Scientist: What is the target?

Colleague: It is uL23, a protein of the large ribosomal subunit.

Scientist: These are the sequences.

Target: MMDEINFWDLVDYPVTSEKAVRLIEDENKLVFQLKGLDIWREDVKESFEEEFKVKLDKVNILITRKGAKRAILKLNSEFSAGDIGVKLGII

Starting binder: MSEIEKIIEILEILIKHAQKDLQIVLAIERQQGGSASEELKRIKKSLQKEIMLLFKMLKEAEEEANQ

Predicted structure:
């Protein structure tokens, strides 16, 4: 069996702040809070691309002041972050 | 319809309902602005996490259906 990393095991919730929603609309980016600090950029990239059948141009990881990881995913222009946002119920 | 296909259909229905519930909560939160209650924020996060779990369950069911 192929035991690939499952995107839904990495993410805690999608970030829905006003700034995060503007990133979807203006920059084709999605922001997720990750479940743990031991999650790598490549894990997020590979699992997200497989789950949604899209390509990402980059994934940036940042550590919030509260010590949590967030991933900022820039989708390739061929794909729409807004479509995924609708699927996740955040727009 | 097979048992796993019925489960997939149920999960898709549950996701659709949770998406609608989340949209209602987001609209209420927007109306409250910076004064949104902590209870409302907890409900929002609970719905978001439910949606993530439902998508995980859907993926697992779809993988089983393809075996």
């Amino acid at each position: 069996m192929m035991d690939e990393i499952n995107f839904w095991d990495l993410v805690d919730y999608p970030v829905t702040s006003e700034k995060a929603v503007r990133l979807i609309e203006d920059e084709n980016k999605l922001v997720f809070q990750l479940k743990g600090l031991d999650i790598w950029r490549e894990d997020v990239k590979e699992s997200f691309e497989e789950e949604f059948k899209v390509k990402l141009d980059k994934v940036n990881i940042l550590i919030t002041r509260k010590g949590a990881k967030r991933a900022i995913l820039k989708l390739n222009s061929e794909f729409s972050a807004g479509d995924i946002g609708v699927k996740l119920g955040i727009i | 319809m097979s048992e796993i296909e019925k489960i997939i259909e149920i999960l898709e229905i549950l996701i659709k309902h949770a998406q609608k519930d989340l949209q209602i909560v987001l609209a209420i939160e927007r109306q409250q602005g910076g004064s949104a209650s902590e209870e409302l924020k907890r409900i929002k996060k609970s719905l978001q996490k439910e949606i993530m779990l439902l998508f995980k369950m859907l993926k697992e069911a779809e993988e089983e259906a393809n075996q």

Where is the site?

Colleague: The binder's two helices face the target's N-terminal stretch, including W8, D9 and the strand from D12 to P14, along with its E51 and its C-terminal end, V86 to I91. All the structures and outcomes here are computed, and none is measured.

Scientist: The starting design is the reference until something beats it. The first trial is Q48F/F55K. Binder Q48 lies against target Y13 and P14 and hydrogen-bonds to the P14 backbone, while binder F55 rests on target W8, K87 and L88. What would you expect this to do to binding?

Colleague: Probably weaken it greatly. The variant has no reliable predicted placement. It gives up a hydrogen-bonding amide and puts a charge on a greasy patch, and either could be responsible.

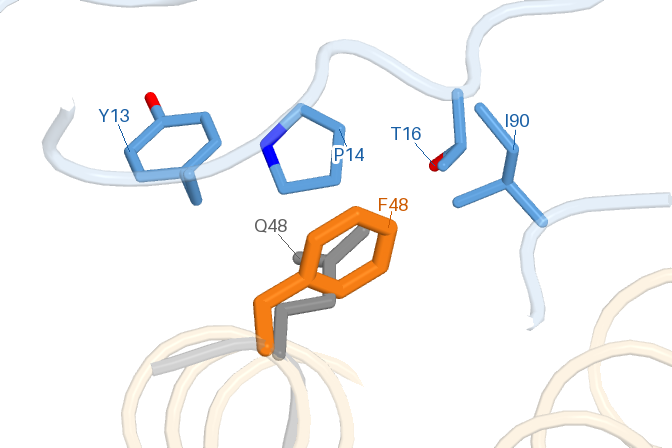
Q48F, with the variant overlaid on the reference pose near target Y13, P14, T16 and I90, showing the old side chain in gray, the new in orange and target residues in blue. Dashes in these pictures mark polar contacts in a single prediction; the text follows the consensus of the predictions, so the two can differ.

Scientist: Does F55N, which changes only the ring against target W8, K87 and L88, weaken predicted binding?

Colleague: Yes, by a lot, and the binder's position becomes uncertain. Asparagine is small and polar, so it probably cannot cover the tryptophan and leucine as phenylalanine does.

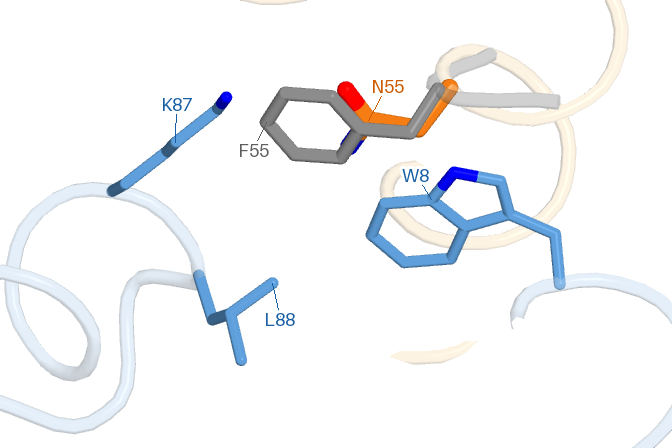
F55N beside target W8, K87 and L88.

Scientist: Next is L26E/I51E. Binder L26 touches target I90, and binder I51 just grazes target L88. Is that a help, a hindrance or neither?

Colleague: A major hindrance in the prediction, with no convincing arrangement of the complex. Carboxylates are costly to pull out of water against nonpolar side chains, which may explain it, but I cannot divide the blame between them.

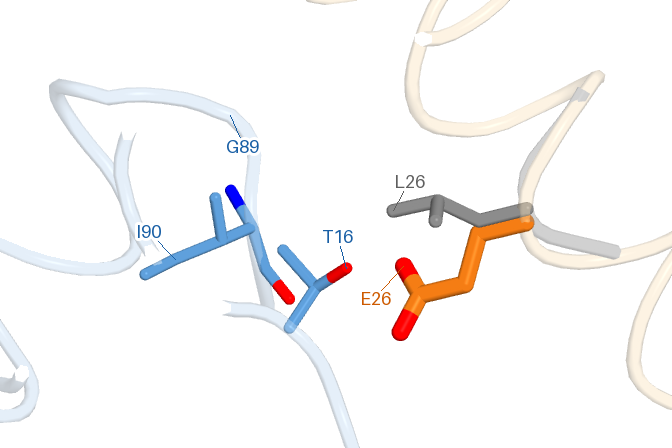
L26E overlaid on the reference pose, near target T16, G89 and I90.

Scientist: Binder K44 brushes target T16, and binder K59 touches target N6 and forms a salt bridge with target E51. What should K44M/K59G do?

Colleague: Probably weaken binding sharply, and the modelled docking is unreliable. Glycine removes the salt bridge and tends to loosen a helix, although K44M could contribute too.

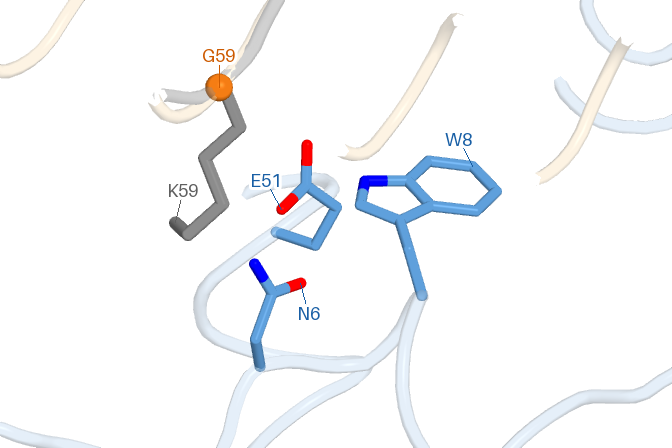
K59G overlaid on the reference pose, near target N6, W8 and E51.

Scientist: Back to the phenylalanine on target W8, K87 and L88. Does F55M weaken predicted binding?

Colleague: It does, though less severely than F55N, and its placement is again doubtful. Methionine keeps the hydrophobic character, so I infer that the ring's broad, rigid face matters as well.

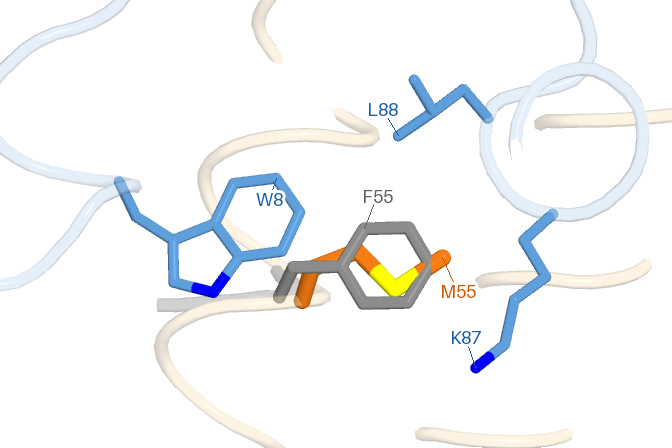
F55M beside target W8, K87 and L88.

Scientist: What is your verdict on Q48F alone, replacing the glutamine that meets target Y13 and P14?

Colleague: A predicted hindrance, without a trustworthy pose. Phenylalanine cannot hydrogen-bond to the P14 backbone and may be too bulky there. The drop is smaller than with Q48F/F55K, suggesting that F55K does damage of its own.

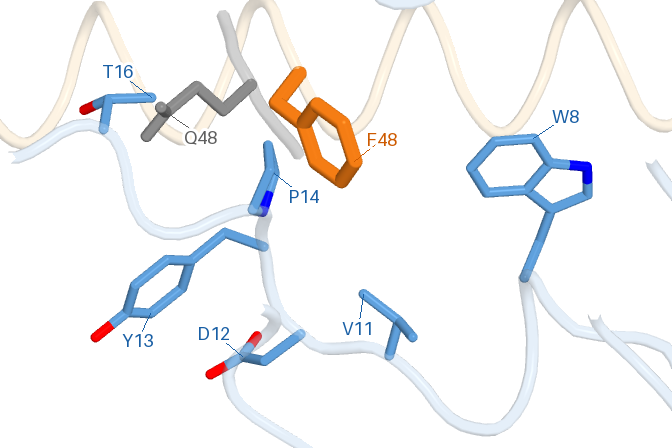
Q48F among target W8, V11, D12, Y13, P14 and T16.

Scientist: Binder I51 only just reaches target L88. What do you expect from I51W?

Colleague: Probably much weaker binding, with no settled position for the binder. A light contact need not mean much spare room, and the large indole may crowd the neighboring side chains.

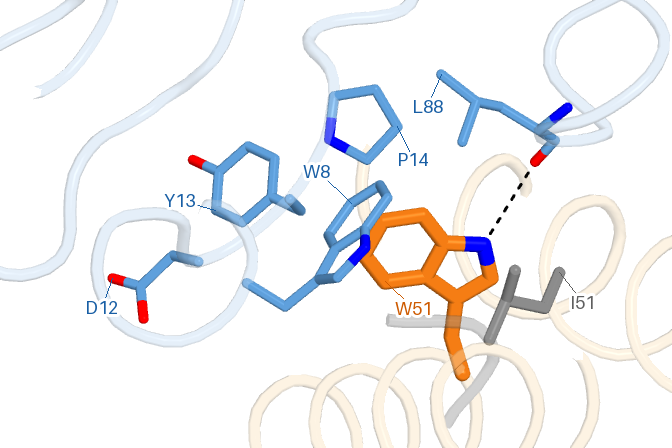
I51W with target W8, D12, Y13, P14 and L88.

Scientist: Binder K56 lies along target W8 and D9 and forms a salt bridge with D9. Does K56R weaken binding?

Colleague: Yes, according to the prediction, which cannot place the variant with any certainty. The charge is retained, so the starting contacts do not explain it. Perhaps lysine's slimmer tip fits better beside W8.

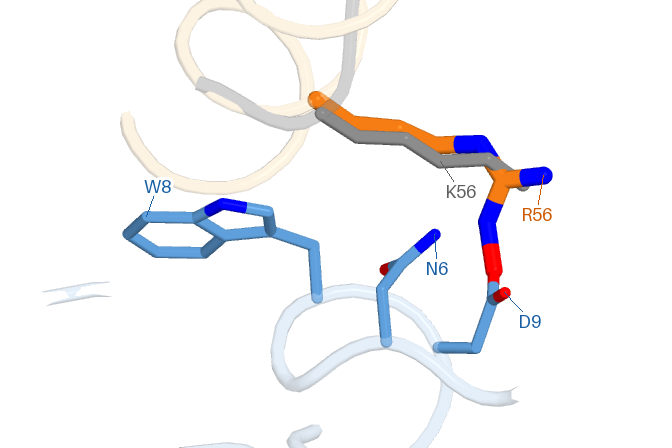
K56R near target N6, W8 and D9.

Scientist: Now Q19F/K59P. Binder Q19 hydrogen-bonds to the backbone of target K87 and touches G89, and binder K59 meets target N6 and E51. Help, hindrance or neither?

Colleague: A large predicted hindrance, and no dependable complex emerges. Phenylalanine cannot make the hydrogen bond, while proline removes the charge and probably distorts the helix. This trial cannot separate those effects.

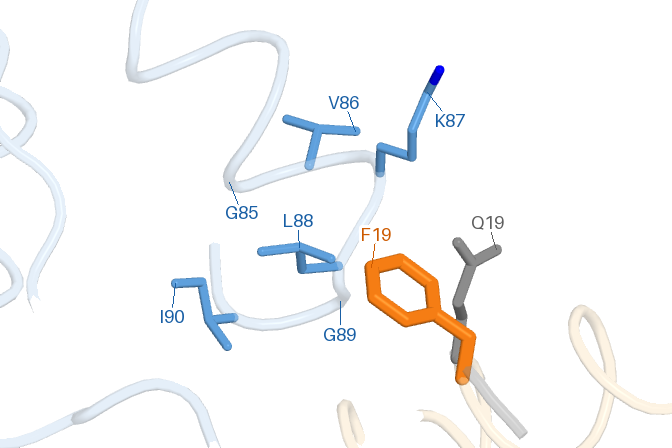
Q19F overlaid on the reference pose, beside target G85 through I90.

Scientist: Binder L22 sits against target G89, and binder K45 against target Y13. What would L22V/K45I do?

Colleague: Probably strengthen binding, so it becomes the reference. V22 still meets G89, and I45 still meets Y13. Isoleucine may be a better nonpolar partner for that ring, but neither mutation is isolated. Elsewhere, binder Q23 and Q48 lose their hydrogen bonds to the backbones of target G89 and P14, and binder L26 leaves target I90, so the contacts do not readily explain the gain.

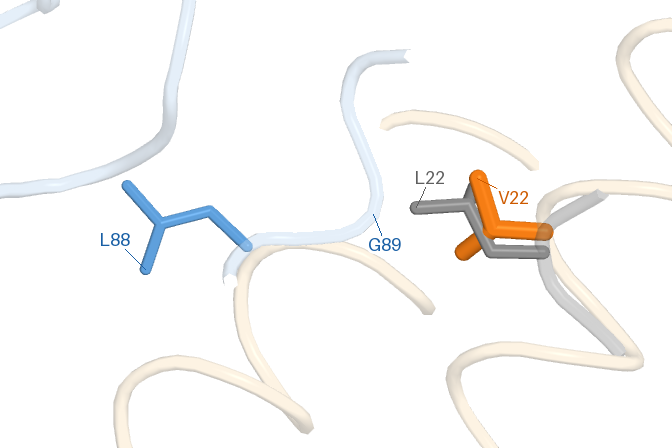
L22V near target L88 and G89.

Scientist: In this reference, binder K49 touches target D12 and Y13 and forms a salt bridge with D12. Does K49R weaken binding?

Colleague: No, it is predicted to strengthen it, and R49 is carried forward. It keeps the contact and salt bridge with D12, though it no longer rests on Y13. Arginine's flat guanidinium group may pair with this carboxylate more favorably.

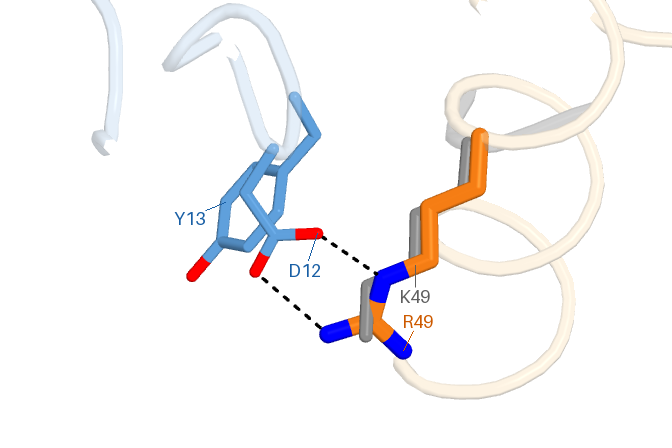
K49R beside target D12 and Y13.

Scientist: Binder Q19 still hydrogen-bonds to the backbone of target K87. How do you judge Q19R?

Colleague: A help in the prediction, and it joins the reference. R19 keeps that bond and also lies against target K87 and G89, while binder Q48 regains its bond to the target's P14 backbone. The longer side chain probably covers more surface, and its positive tip may suit the exposed carbonyls where the target's helix ends.

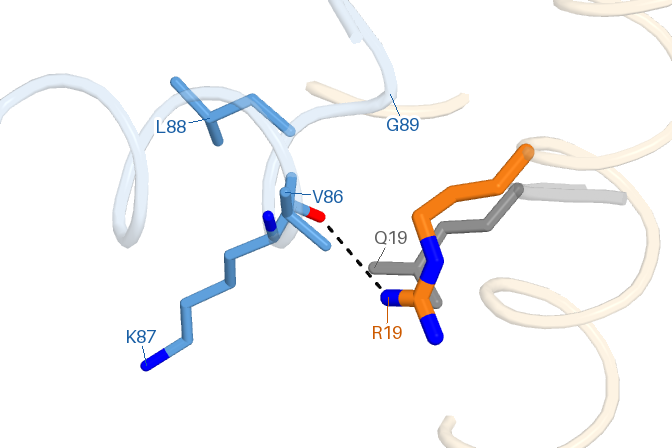
Q19R beside target V86, K87, L88 and G89.

Scientist: Binder L26 now touches target T16, and binder K56 contacts target W8 and pairs with D9. What do you expect of L26Q/K56L?

Colleague: Probably far weaker binding, with the placement left unresolved. Leucine cannot form the salt bridge to D9, and glutamine makes position 26 polar. Either may matter, and the reference stands.

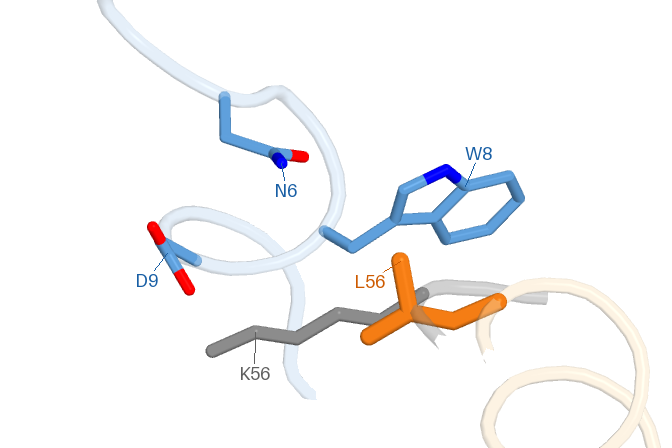
K56L near target N6, W8 and D9.

Scientist: Does R49Y, replacing the arginine paired with target D12, weaken predicted binding?

Colleague: Yes, substantially, and the docking becomes uncertain. Lysine and arginine both offer D12 a positive charge and tyrosine does not, which is the likeliest reason.

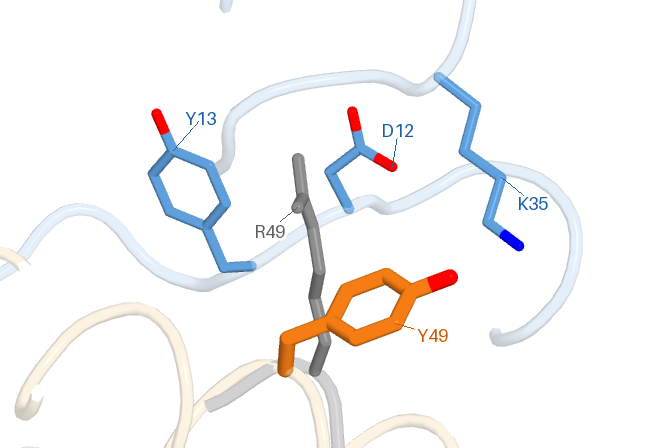
R49Y with target D12, Y13 and K35.

Scientist: And K59E, at the lysine touching target N6 and paired with target E51: help, hindrance or neither?

Colleague: A severe predicted hindrance, with no credible pose. An attraction to target E51 presumably turns into repulsion. This single mutation supports the idea that losing the lysine also hurt in the glycine and proline trials.

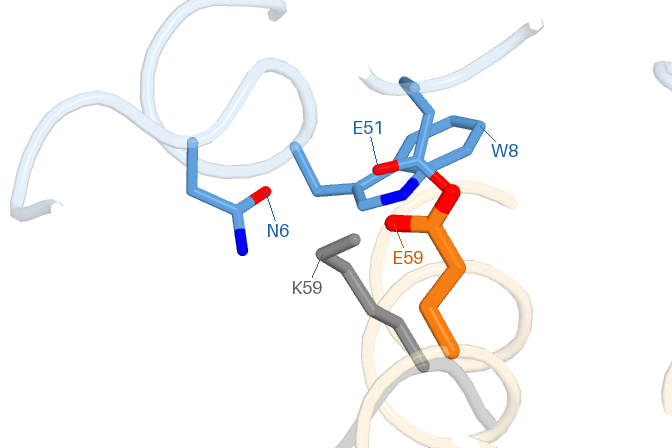
K59E overlaid on the reference pose, near target N6, W8 and E51.

Scientist: Binder I51 still makes only glancing contact with target L88. What would I51L do to binding?

Colleague: Probably strengthen it, and it becomes the reference. L51 now nestles against L88. Binder L26 returns to target I90, and binder Q23 lies against target G89, trading a hydrogen bond it had re-formed with that backbone for one to I91. Leucine branches farther from the main chain, so it may reach L88 without tryptophan's bulk or glutamate's charge.

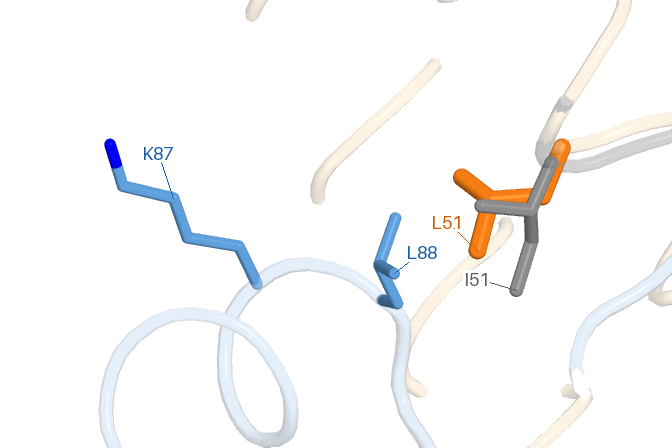
I51L beside target K87 and L88.

Scientist: Which design is best overall?

Colleague: The one carrying Q19R/L22V/K45I/K49R/I51L. It is predicted to bind far better than the start, and its interface is modelled with confidence.

Final binder: MSEIEKIIEILEILIKHARKDVQIVLAIERQQGGSASEELKRIKISLQRELMLLFKMLKEAEEEANQ

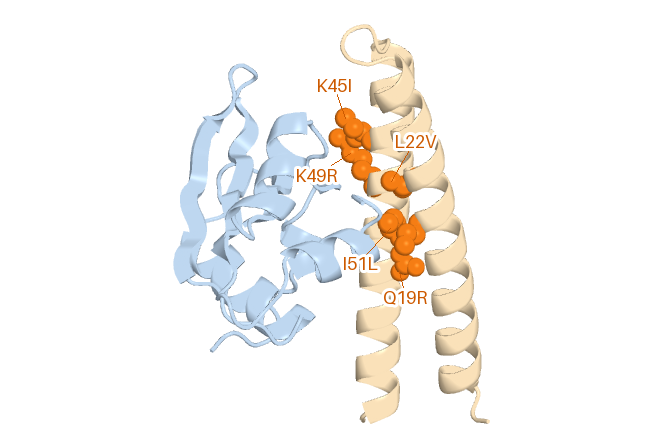
The whole final complex, with the target in pale blue, the binder in pale orange and the side chains that differ from the start as orange spheres.

Scientist: So what does this target want from a binder?

Colleague: The predictions favor a nonpolar center on the binder's second helix: an aromatic F55 against target W8 and L88, a medium-sized L51 against L88, and M52, which is never varied, over target W8, V11 and P14. Around it they favor positive charges facing the target's acids, with R49 at D12, K56 at D9 and K59 at E51. Shape seems to count too, since arginine is preferred at binder position 49 and lysine at 56.

They also favor side chains that hydrogen-bond to the target's backbone, with binder R19 at K87, Q48 at P14 and Q23 at I91. Binder L26 covers target T16 and I90, and I45 covers Y13, though neither is changed alone. I45 arrives together with V22, which makes no notable contact in the final model.

The predictions argue against giving up the ring at binder position 55, putting bulky aromatics at 48 or 51, and removing or reversing those positive charges. Charges on the nonpolar patches, and glycine or proline within the helix, also look unwise, though they appear only in paired mutations. Binder E63 remains close to target E4, a possible repulsion that no trial examines.